# Fitting a minibinder to the sheet of an RNase P protein

A tyrosine sits on a β-sheet of the ribonuclease P protein component from a Patescibacteria bacterium, offering a binder both an aromatic ring and a hydroxyl. Beside it runs a strip of hydrophobic side chains, bordered by lysines and arginines.

Target sequence: MLKRKHRLPVRAKITRSSSHKSRTFRLIIYKNNNPFSRFGFVIGKKIDKRAVVRNRTKRVMRSCIEEMLPKIENGYDMLFILQKNAVGQKRESFYSEIENLFKELKLIK

Starting binder sequence: HDPGEEEDLRLIRDMFMQILRDAVNEFVQAVRNGESREIVRQRAQTIPNTIPLYISVLLEYLGLDDQ

Computed backbone of the complex, before any changes:
Amino acid sequence: MLKRKHRLPVRAKITRSSSHKSRTFRLIIYKNNNPFSRFGFVIGKKIDKRAVVRNRTKRVMRSCIEEMLPKIENGYDMLFILQKNAVGQKRESFYSEIENLFKELKLIK
Amino acid sequence: HDPGEEEDLRLIRDMFMQILRDAVNEFVQAVRNGESREIVRQRAQTIPNTIPLYISVLLEYLGLDDQ
Repeated sequence: MLKRKHRLPVRAKITRSSSHKSRTFRLIIYKNNNPFSRFGFVIGKKIDKRAVVRNRTKRVMRSCIEEMLPKIENGYDMLFILQKNAVGQKRESFYSEIENLFKELKLIK
Repeated sequence: HDPGEEEDLRLIRDMFMQILRDAVNEFVQAVRNGESREIVRQRAQTIPNTIPLYISVLLEYLGLDDQ
């Protein structure tokens, strides 16, 4: 798939959105009608003023999702709102935090 | 300006606009499909619920939430 980010077409019934707090991020989950899931990552300047740091943090999280992707349930849009504790967190710690939350939410196949 | 912040704000806005659009469309489809009065009312009631969530996310992103 060349494009993972798609605008959501509005042709079928939707499920609910929900919000979940974790140590380094808040997660907004929205049930979409696509055969795949989409992922977005945002980090405000109030978390760290340095754009290089913010972009690196997003890339680390994105790589965790990419590795985990084959076992993540499809049909969801997910927005990660990164928080102060995310800056400088190791990749392994992000992976564990995301996986644990996804298991709790029944988002692991 | 800060293109990363503009991109983030657009992503937040687009997600919540899609949630709102889908809630409205689900309501319209419930009416068109002749679903029960209770289901139609439930769909209508979910439309305004999107706004408080969007605002809370936006305030948190901007560092303006009170916690």

The 67-residue binder lay across this sheet on two helices. In the first, D22 hydrogen-bonded to that tyrosine, target Y30, while L11, I12, M15 and F16 covered target I28, V42 and L79. The second contributed L53, V57, E60 and Y61.

All structures and binding effects here are model predictions, and experiments might disagree. A script made each candidate from the incumbent, the best design so far, and changes carried forward only if the candidate displaced it.

## M to F at position 15, D to I at position 22

This pair was predicted to improve binding and became the incumbent. Binder F15 kept methionine's contacts with target I28, D77 and L79 and added M78. Binder I22 still lay against target Y30, without aspartate's hydrogen bond. More nonpolar surface may suit the sheet, though the pose also shifted and neither change can take sole credit.

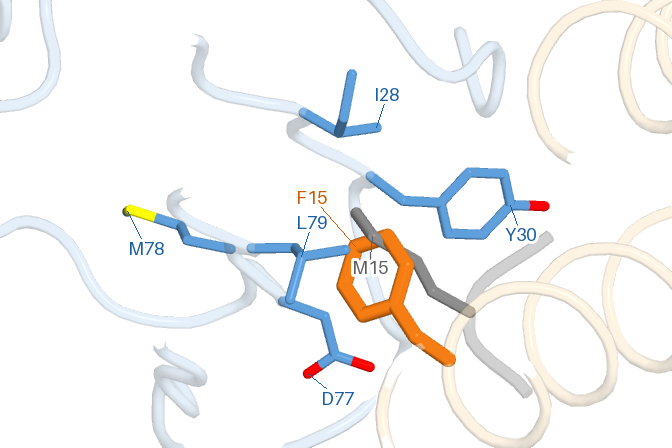
M to F at position 15 near target I28, Y30 and L79, with the old side chain gray, the new one orange and target residues blue. Dashes in these pictures mark polar contacts in a single prediction; the text follows the consensus of the predictions, so the two can differ.

## E to R at position 7, I to K at position 19, E to I at position 60

Predicted binding improved, and all three changes were carried forward. Binder I60 rested on target R26, giving up glutamate's salt bridge there and its hydrogen bonds to K46 and Q83. Binder K19 stayed on target Y30 but left S17, and R7 approached the like-charged target K58. These contacts hardly explain a gain, although binder F15 acquired a backbone hydrogen bond to target Y30 and I22 reached target N32.

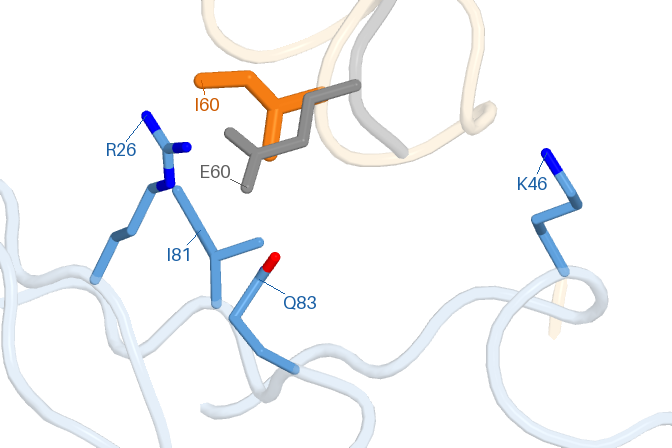
E to I at position 60, with target R26, K46, I81 and Q83.

## G to D at position 4, L to I at position 20

The candidate was predicted to impair binding. Binder D4 made a new salt bridge to target R54 and a hydrogen bond to N55, while position 20 remained off the interface. However, the F15 backbone bond and I22 contact with target Y30 disappeared, perhaps outweighing the gain.

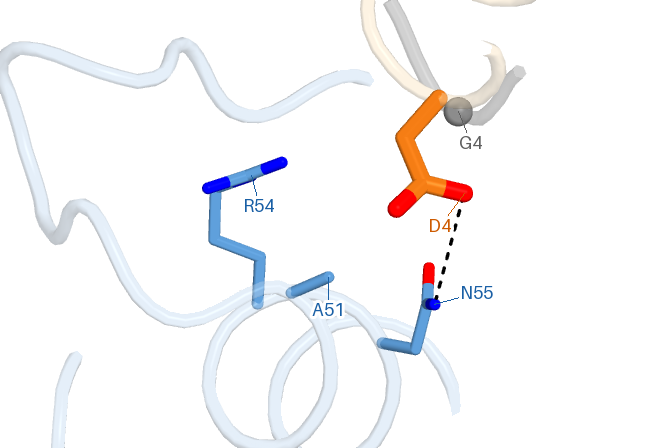
G to D at position 4, with target A51, R54 and N55.

## F to E at position 15, Q to R at positions 42 and 67

Predicted binding fell sharply. Binder E15 lost the ring's hydrophobic contacts and faced the negative target D77, a likely source of repulsion. Binder R67 similarly neared the positive target K21, R42 made no lasting contact, and the pose moved.

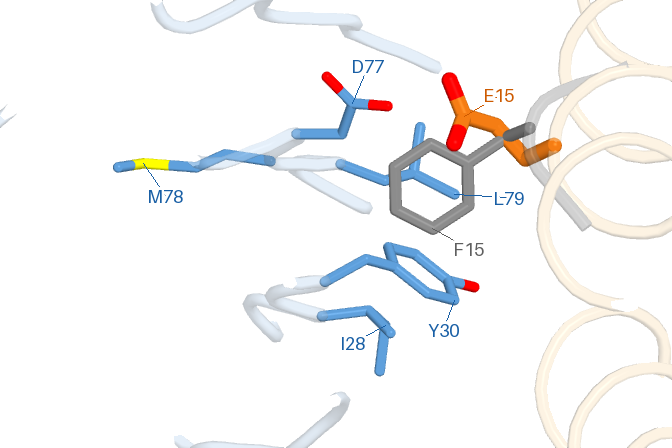
F to E at position 15, with target I28, Y30, D77 and L79.

## E to D at position 26, L to Q at position 62

These changes were predicted to impair binding. The shorter binder D26 lost the salt bridge to target R16, suggesting that reach mattered as well as charge. Position 62 only grazed target K46 either way, while binder F15 lost target I28 and M78.

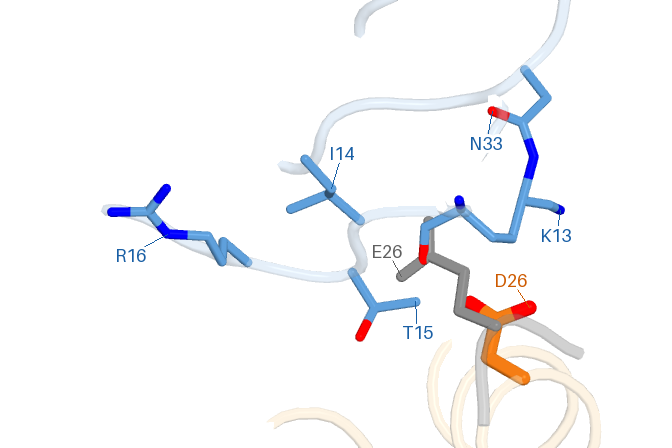
E to D at position 26, with target I14, R16 and N33.

## F to I at position 15, K to N at position 19

A large loss of binding was predicted. Binder I15 retained target Y30 and L79 but missed I28, D77 and M78; a branched side chain probably could not span what the ring had. Binder N19 touched target Y30, as lysine had.

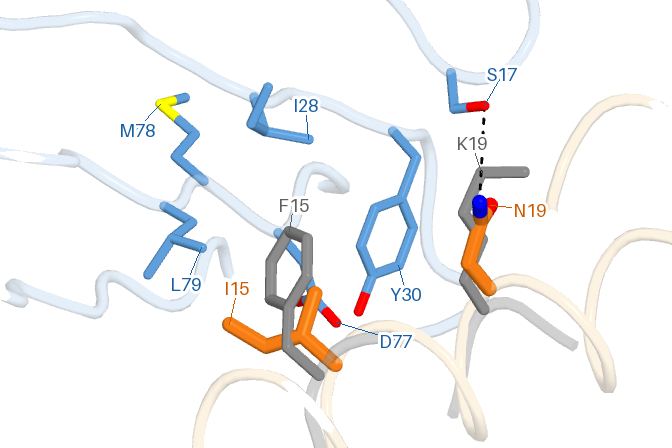
F to I at position 15 and K to N at position 19, with target I28, Y30 and L79.

## E to Q at position 26, Q to M at position 42, V to Y at position 57

This combination was predicted to impair binding severely. The neutral binder Q26 lost target R16, and M42 merely brushed target K13. Binder Y57 kept target I28 and I81 and hydrogen-bonded to S19, but its bulk may have pushed binder L53 off target I28.

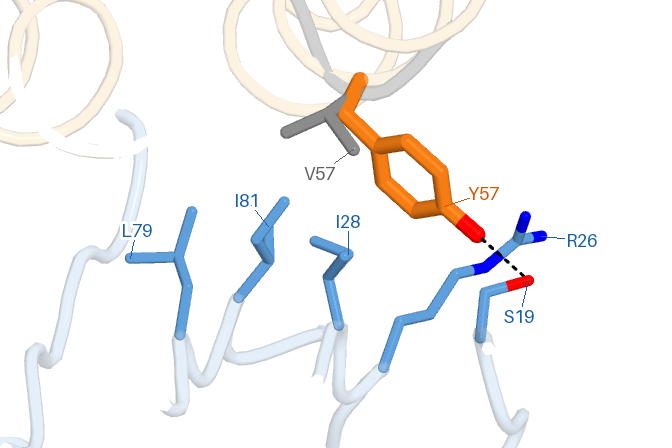
V to Y at position 57, with target S19, I28 and I81.

## Y to S at position 61, Q to W at position 67

Binding was predicted to be much weaker. Binder Y61 had covered target V42, I43 and G44, whereas serine scarcely reached G44. The formerly marginal position 67 now laid tryptophan on target R26, I81 and Q83, apparently without compensating, and the pose shifted.

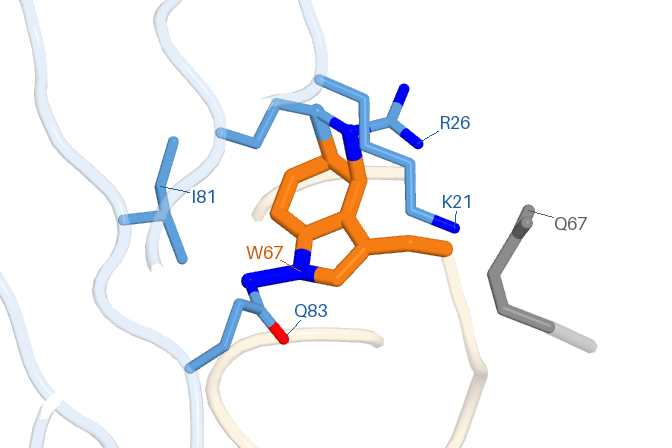
Q to W at position 67, with target R26, I81 and Q83 and the old binder superimposed on the new pose.

## L to S at position 11, L to W at position 53, I to H at position 60

The three together impaired predicted binding. Binder W53 kept target I28 and added Y30 and a hydrogen bond to S17, while H60 bonded to target R26 and Q83. But binder S11 only skimmed target G40 and V42, where leucine had sat, and F15 and F16 left target I28. New polar bonds seemingly did not repay the lost packing.

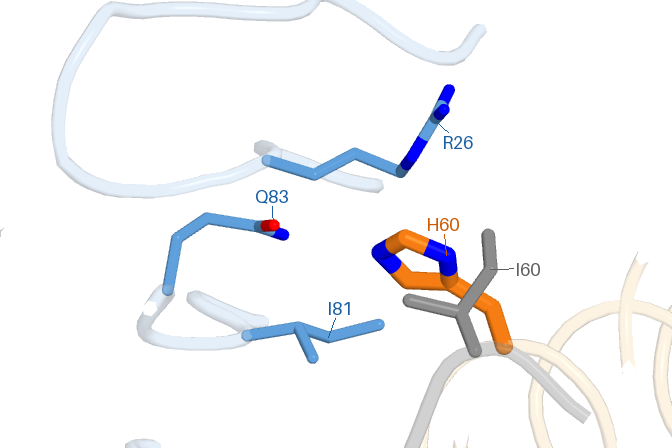
I to H at position 60, with target R26, I81 and Q83.

## I to H at position 12, K to Y at position 19

Weaker binding was predicted. Binder H12 stayed on target V42, and Y19 kept target Y30 while adding a hydrogen bond to S17. The contacts explain little, beyond binder L53 losing target I28.

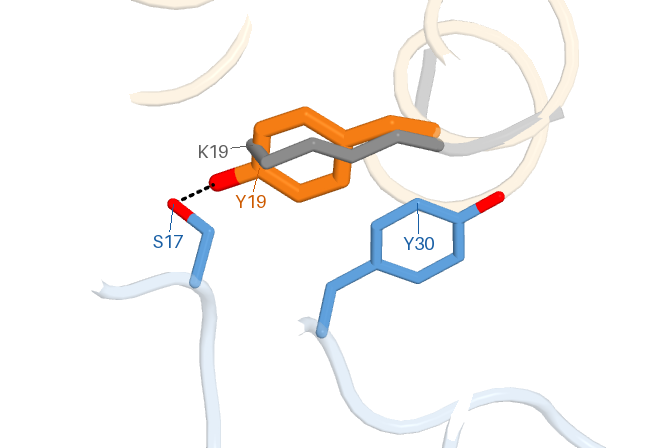
K to Y at position 19, with target S17 and Y30.

## L to N at positions 11 and 53

This candidate was predicted to impair binding. Binder N11 let go of target G40 and V42, and N53 traded packing on target I28 for a hydrogen bond to Y30. Polar amides were probably poor cover for this hydrophobic strip.

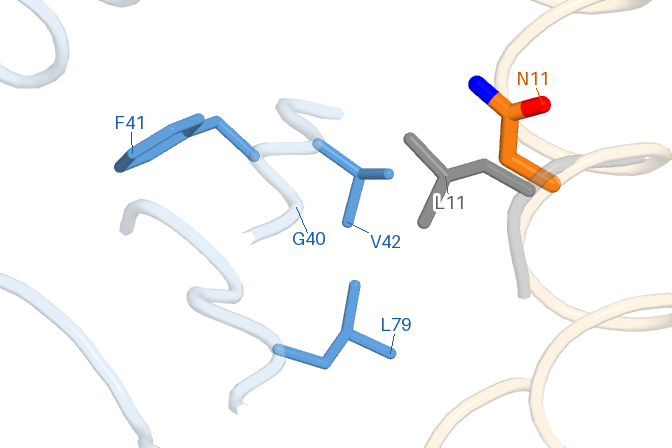
L to N at position 11, with target G40, V42 and L79.

## D to S at position 8, Q to D at position 18

Predicted binding declined. Binder S8 still touched target V42 but lost aspartate's salt bridge to K58 and hydrogen bond to the I43 backbone, a likely anchor. Binder D18 dropped glutamine's contact with target Y30.

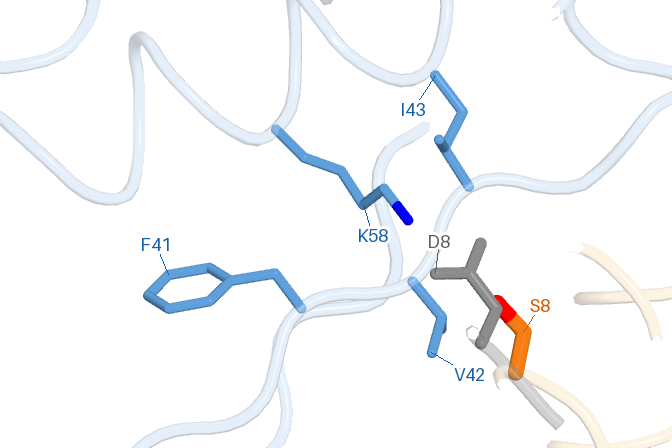
D to S at position 8, with target V42, I43 and K58.

## D to P at position 8, L to Y at position 11, F to I at position 15

These changes were predicted to impair binding greatly. The binder adopted a different pose, with Y11 moving to target L8 and Y30, and I15 to target I14 and I28. Binder P8 kept target V42 without aspartate's polar bonds, and may also have distorted the first helix.

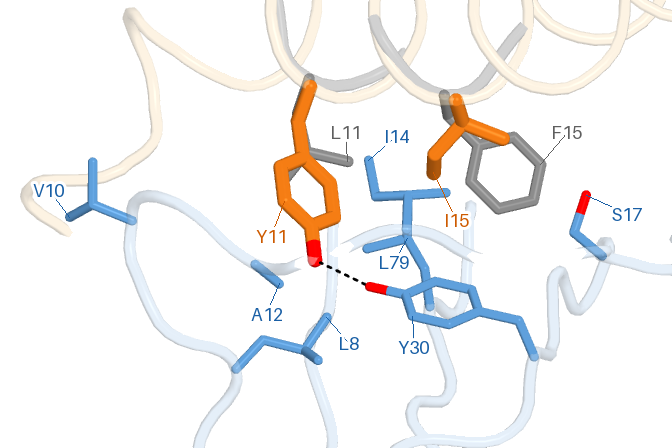
F to I at position 15 and L to Y at position 11, with target L8, I14 and Y30 and the old binder superimposed on the new pose.

## R to K at position 7, L to E at position 11, L to M at position 53

The prediction was for poorer binding. Binder K7 escaped the like charge of target K58, but E11 lost target G40 and put a carboxylate against V42. Binder M53 only grazed target I28. Weakened hydrophobic packing again seemed the likelier cause.

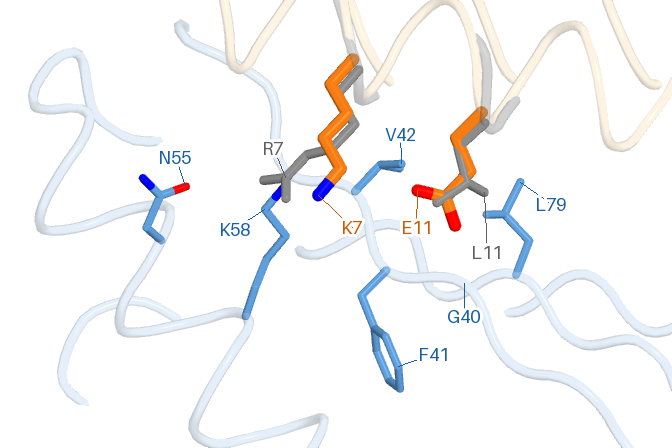
L to E at position 11 and R to K at position 7, with target G40, V42 and K58.

## F to L at position 15, Y to S at position 61

Predicted binding dropped steeply. Binder L15 held target I28, Y30 and L79 but lost D77 and M78, while S61 hardly reached target V42. With both rings gone, the pose slid, and binder D2 and E5 lost their salt bridges to target R54 and K45.

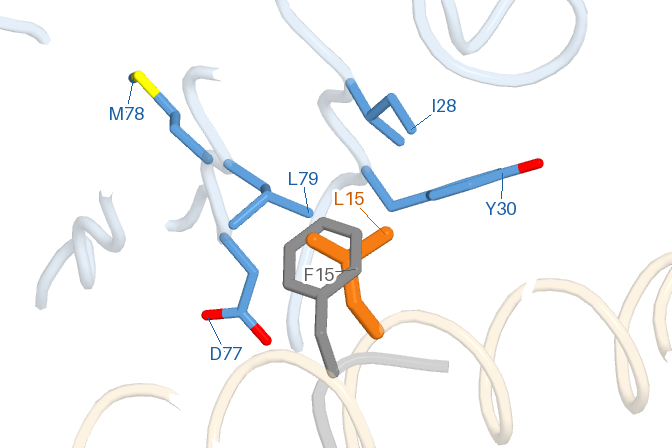
F to L at position 15, with target I28, Y30, M78 and L79.

## V to F at position 57, I to P at position 60

The pair was predicted to impair binding drastically. No reliable pose emerged to compare with the old contacts, binder V57 on target I28 and I81 and binder I60 on target R26. Proline may have disrupted the second helix, or phenylalanine crowded the sheet.

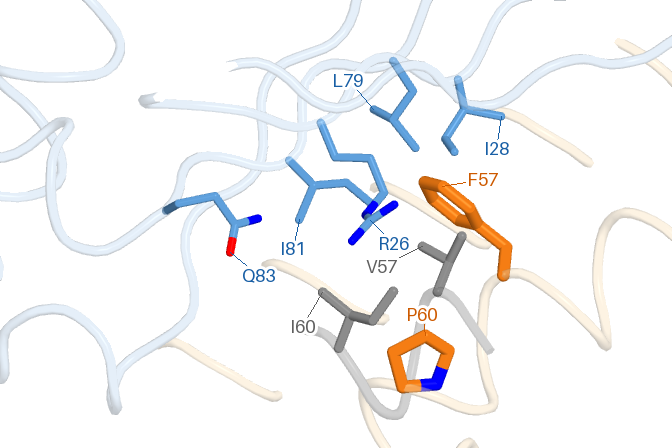
V to F at position 57 and I to P at position 60, with target R26, I28 and I81.

## F to H at position 15, I to L at position 60

This candidate was predicted to impair binding. Binder H15 kept all of phenylalanine's contacts and added a hydrogen bond to the target I28 backbone, while L60 extended from target R26 to I81 and Q83. The contacts leave the loss unexplained, though burying a more polar ring may have been costly.

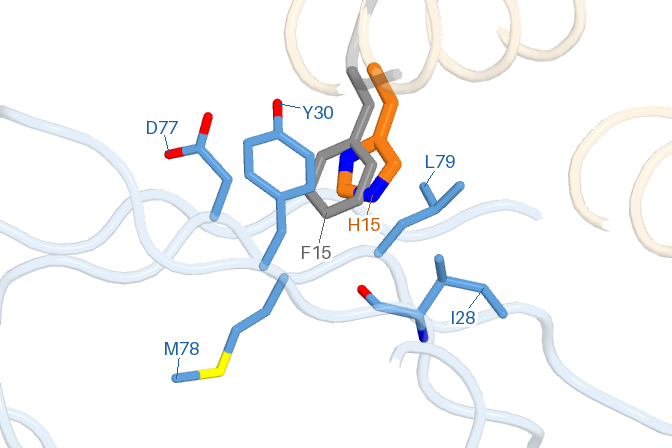
F to H at position 15, with target I28, Y30, D77 and L79.

## D to N at position 8, L to K at position 11, V to T at position 57

Far weaker binding was predicted. Binder N8 kept the target I43 backbone bond but lost the K58 salt bridge. Binder K11 exchanged target G40 for a bond to the F41 backbone, bringing positive charge to an already basic surface. Binder T57 retained target I81 but lost I28.

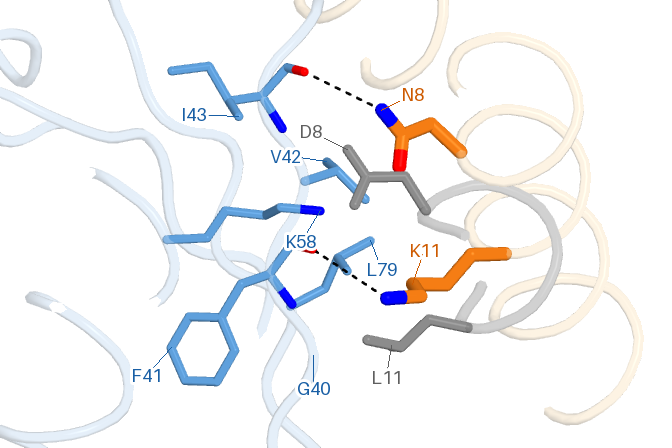
D to N at position 8 and L to K at position 11, with target F41, V42, I43 and K58.

## What this target wants

The best design came from the second candidate, carrying R7, F15, K19, I22 and I60. It was predicted to bind better than the start, with a confidently modelled interface.

Final binder sequence: HDPGEERDLRLIRDFFMQKLRIAVNEFVQAVRNGESREIVRQRAQTIPNTIPLYISVLLIYLGLDDQ

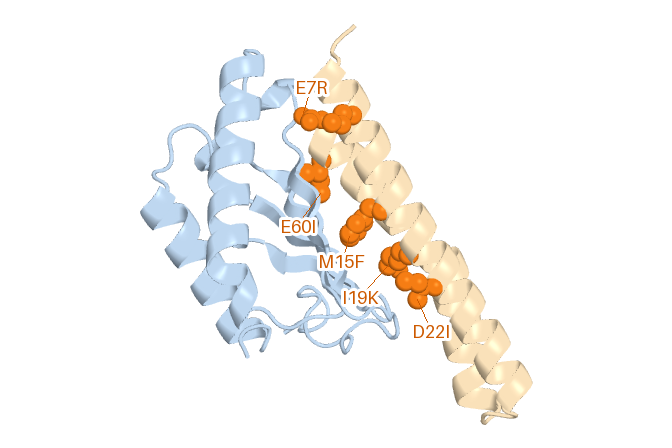
The final complex, with the target pale blue, the binder pale orange and changed side chains as orange spheres.

Every candidate combined changes, so single-position preferences remain inferences. The predictions favor a hydrophobic center: binder F15 spanning target I28, Y30 and L79, binder L11 and Y61 over target V42, and binder L53 and V57 on target I28. At the margins they favor binder I22 against target Y30, and acidic side chains where they meet basic ones: binder D8 with target K58, and binder E26 with target R16. Position 60, however, accommodated isoleucine without a salt bridge.

The predictions argue against polar or charged residues at binder positions 11 and 15, shrinking the rings at 15 and 61, bulky aromatics at 57, and prolines within either helix. Extra hydrogen bonds did not rescue candidates that gave up packing on the sheet.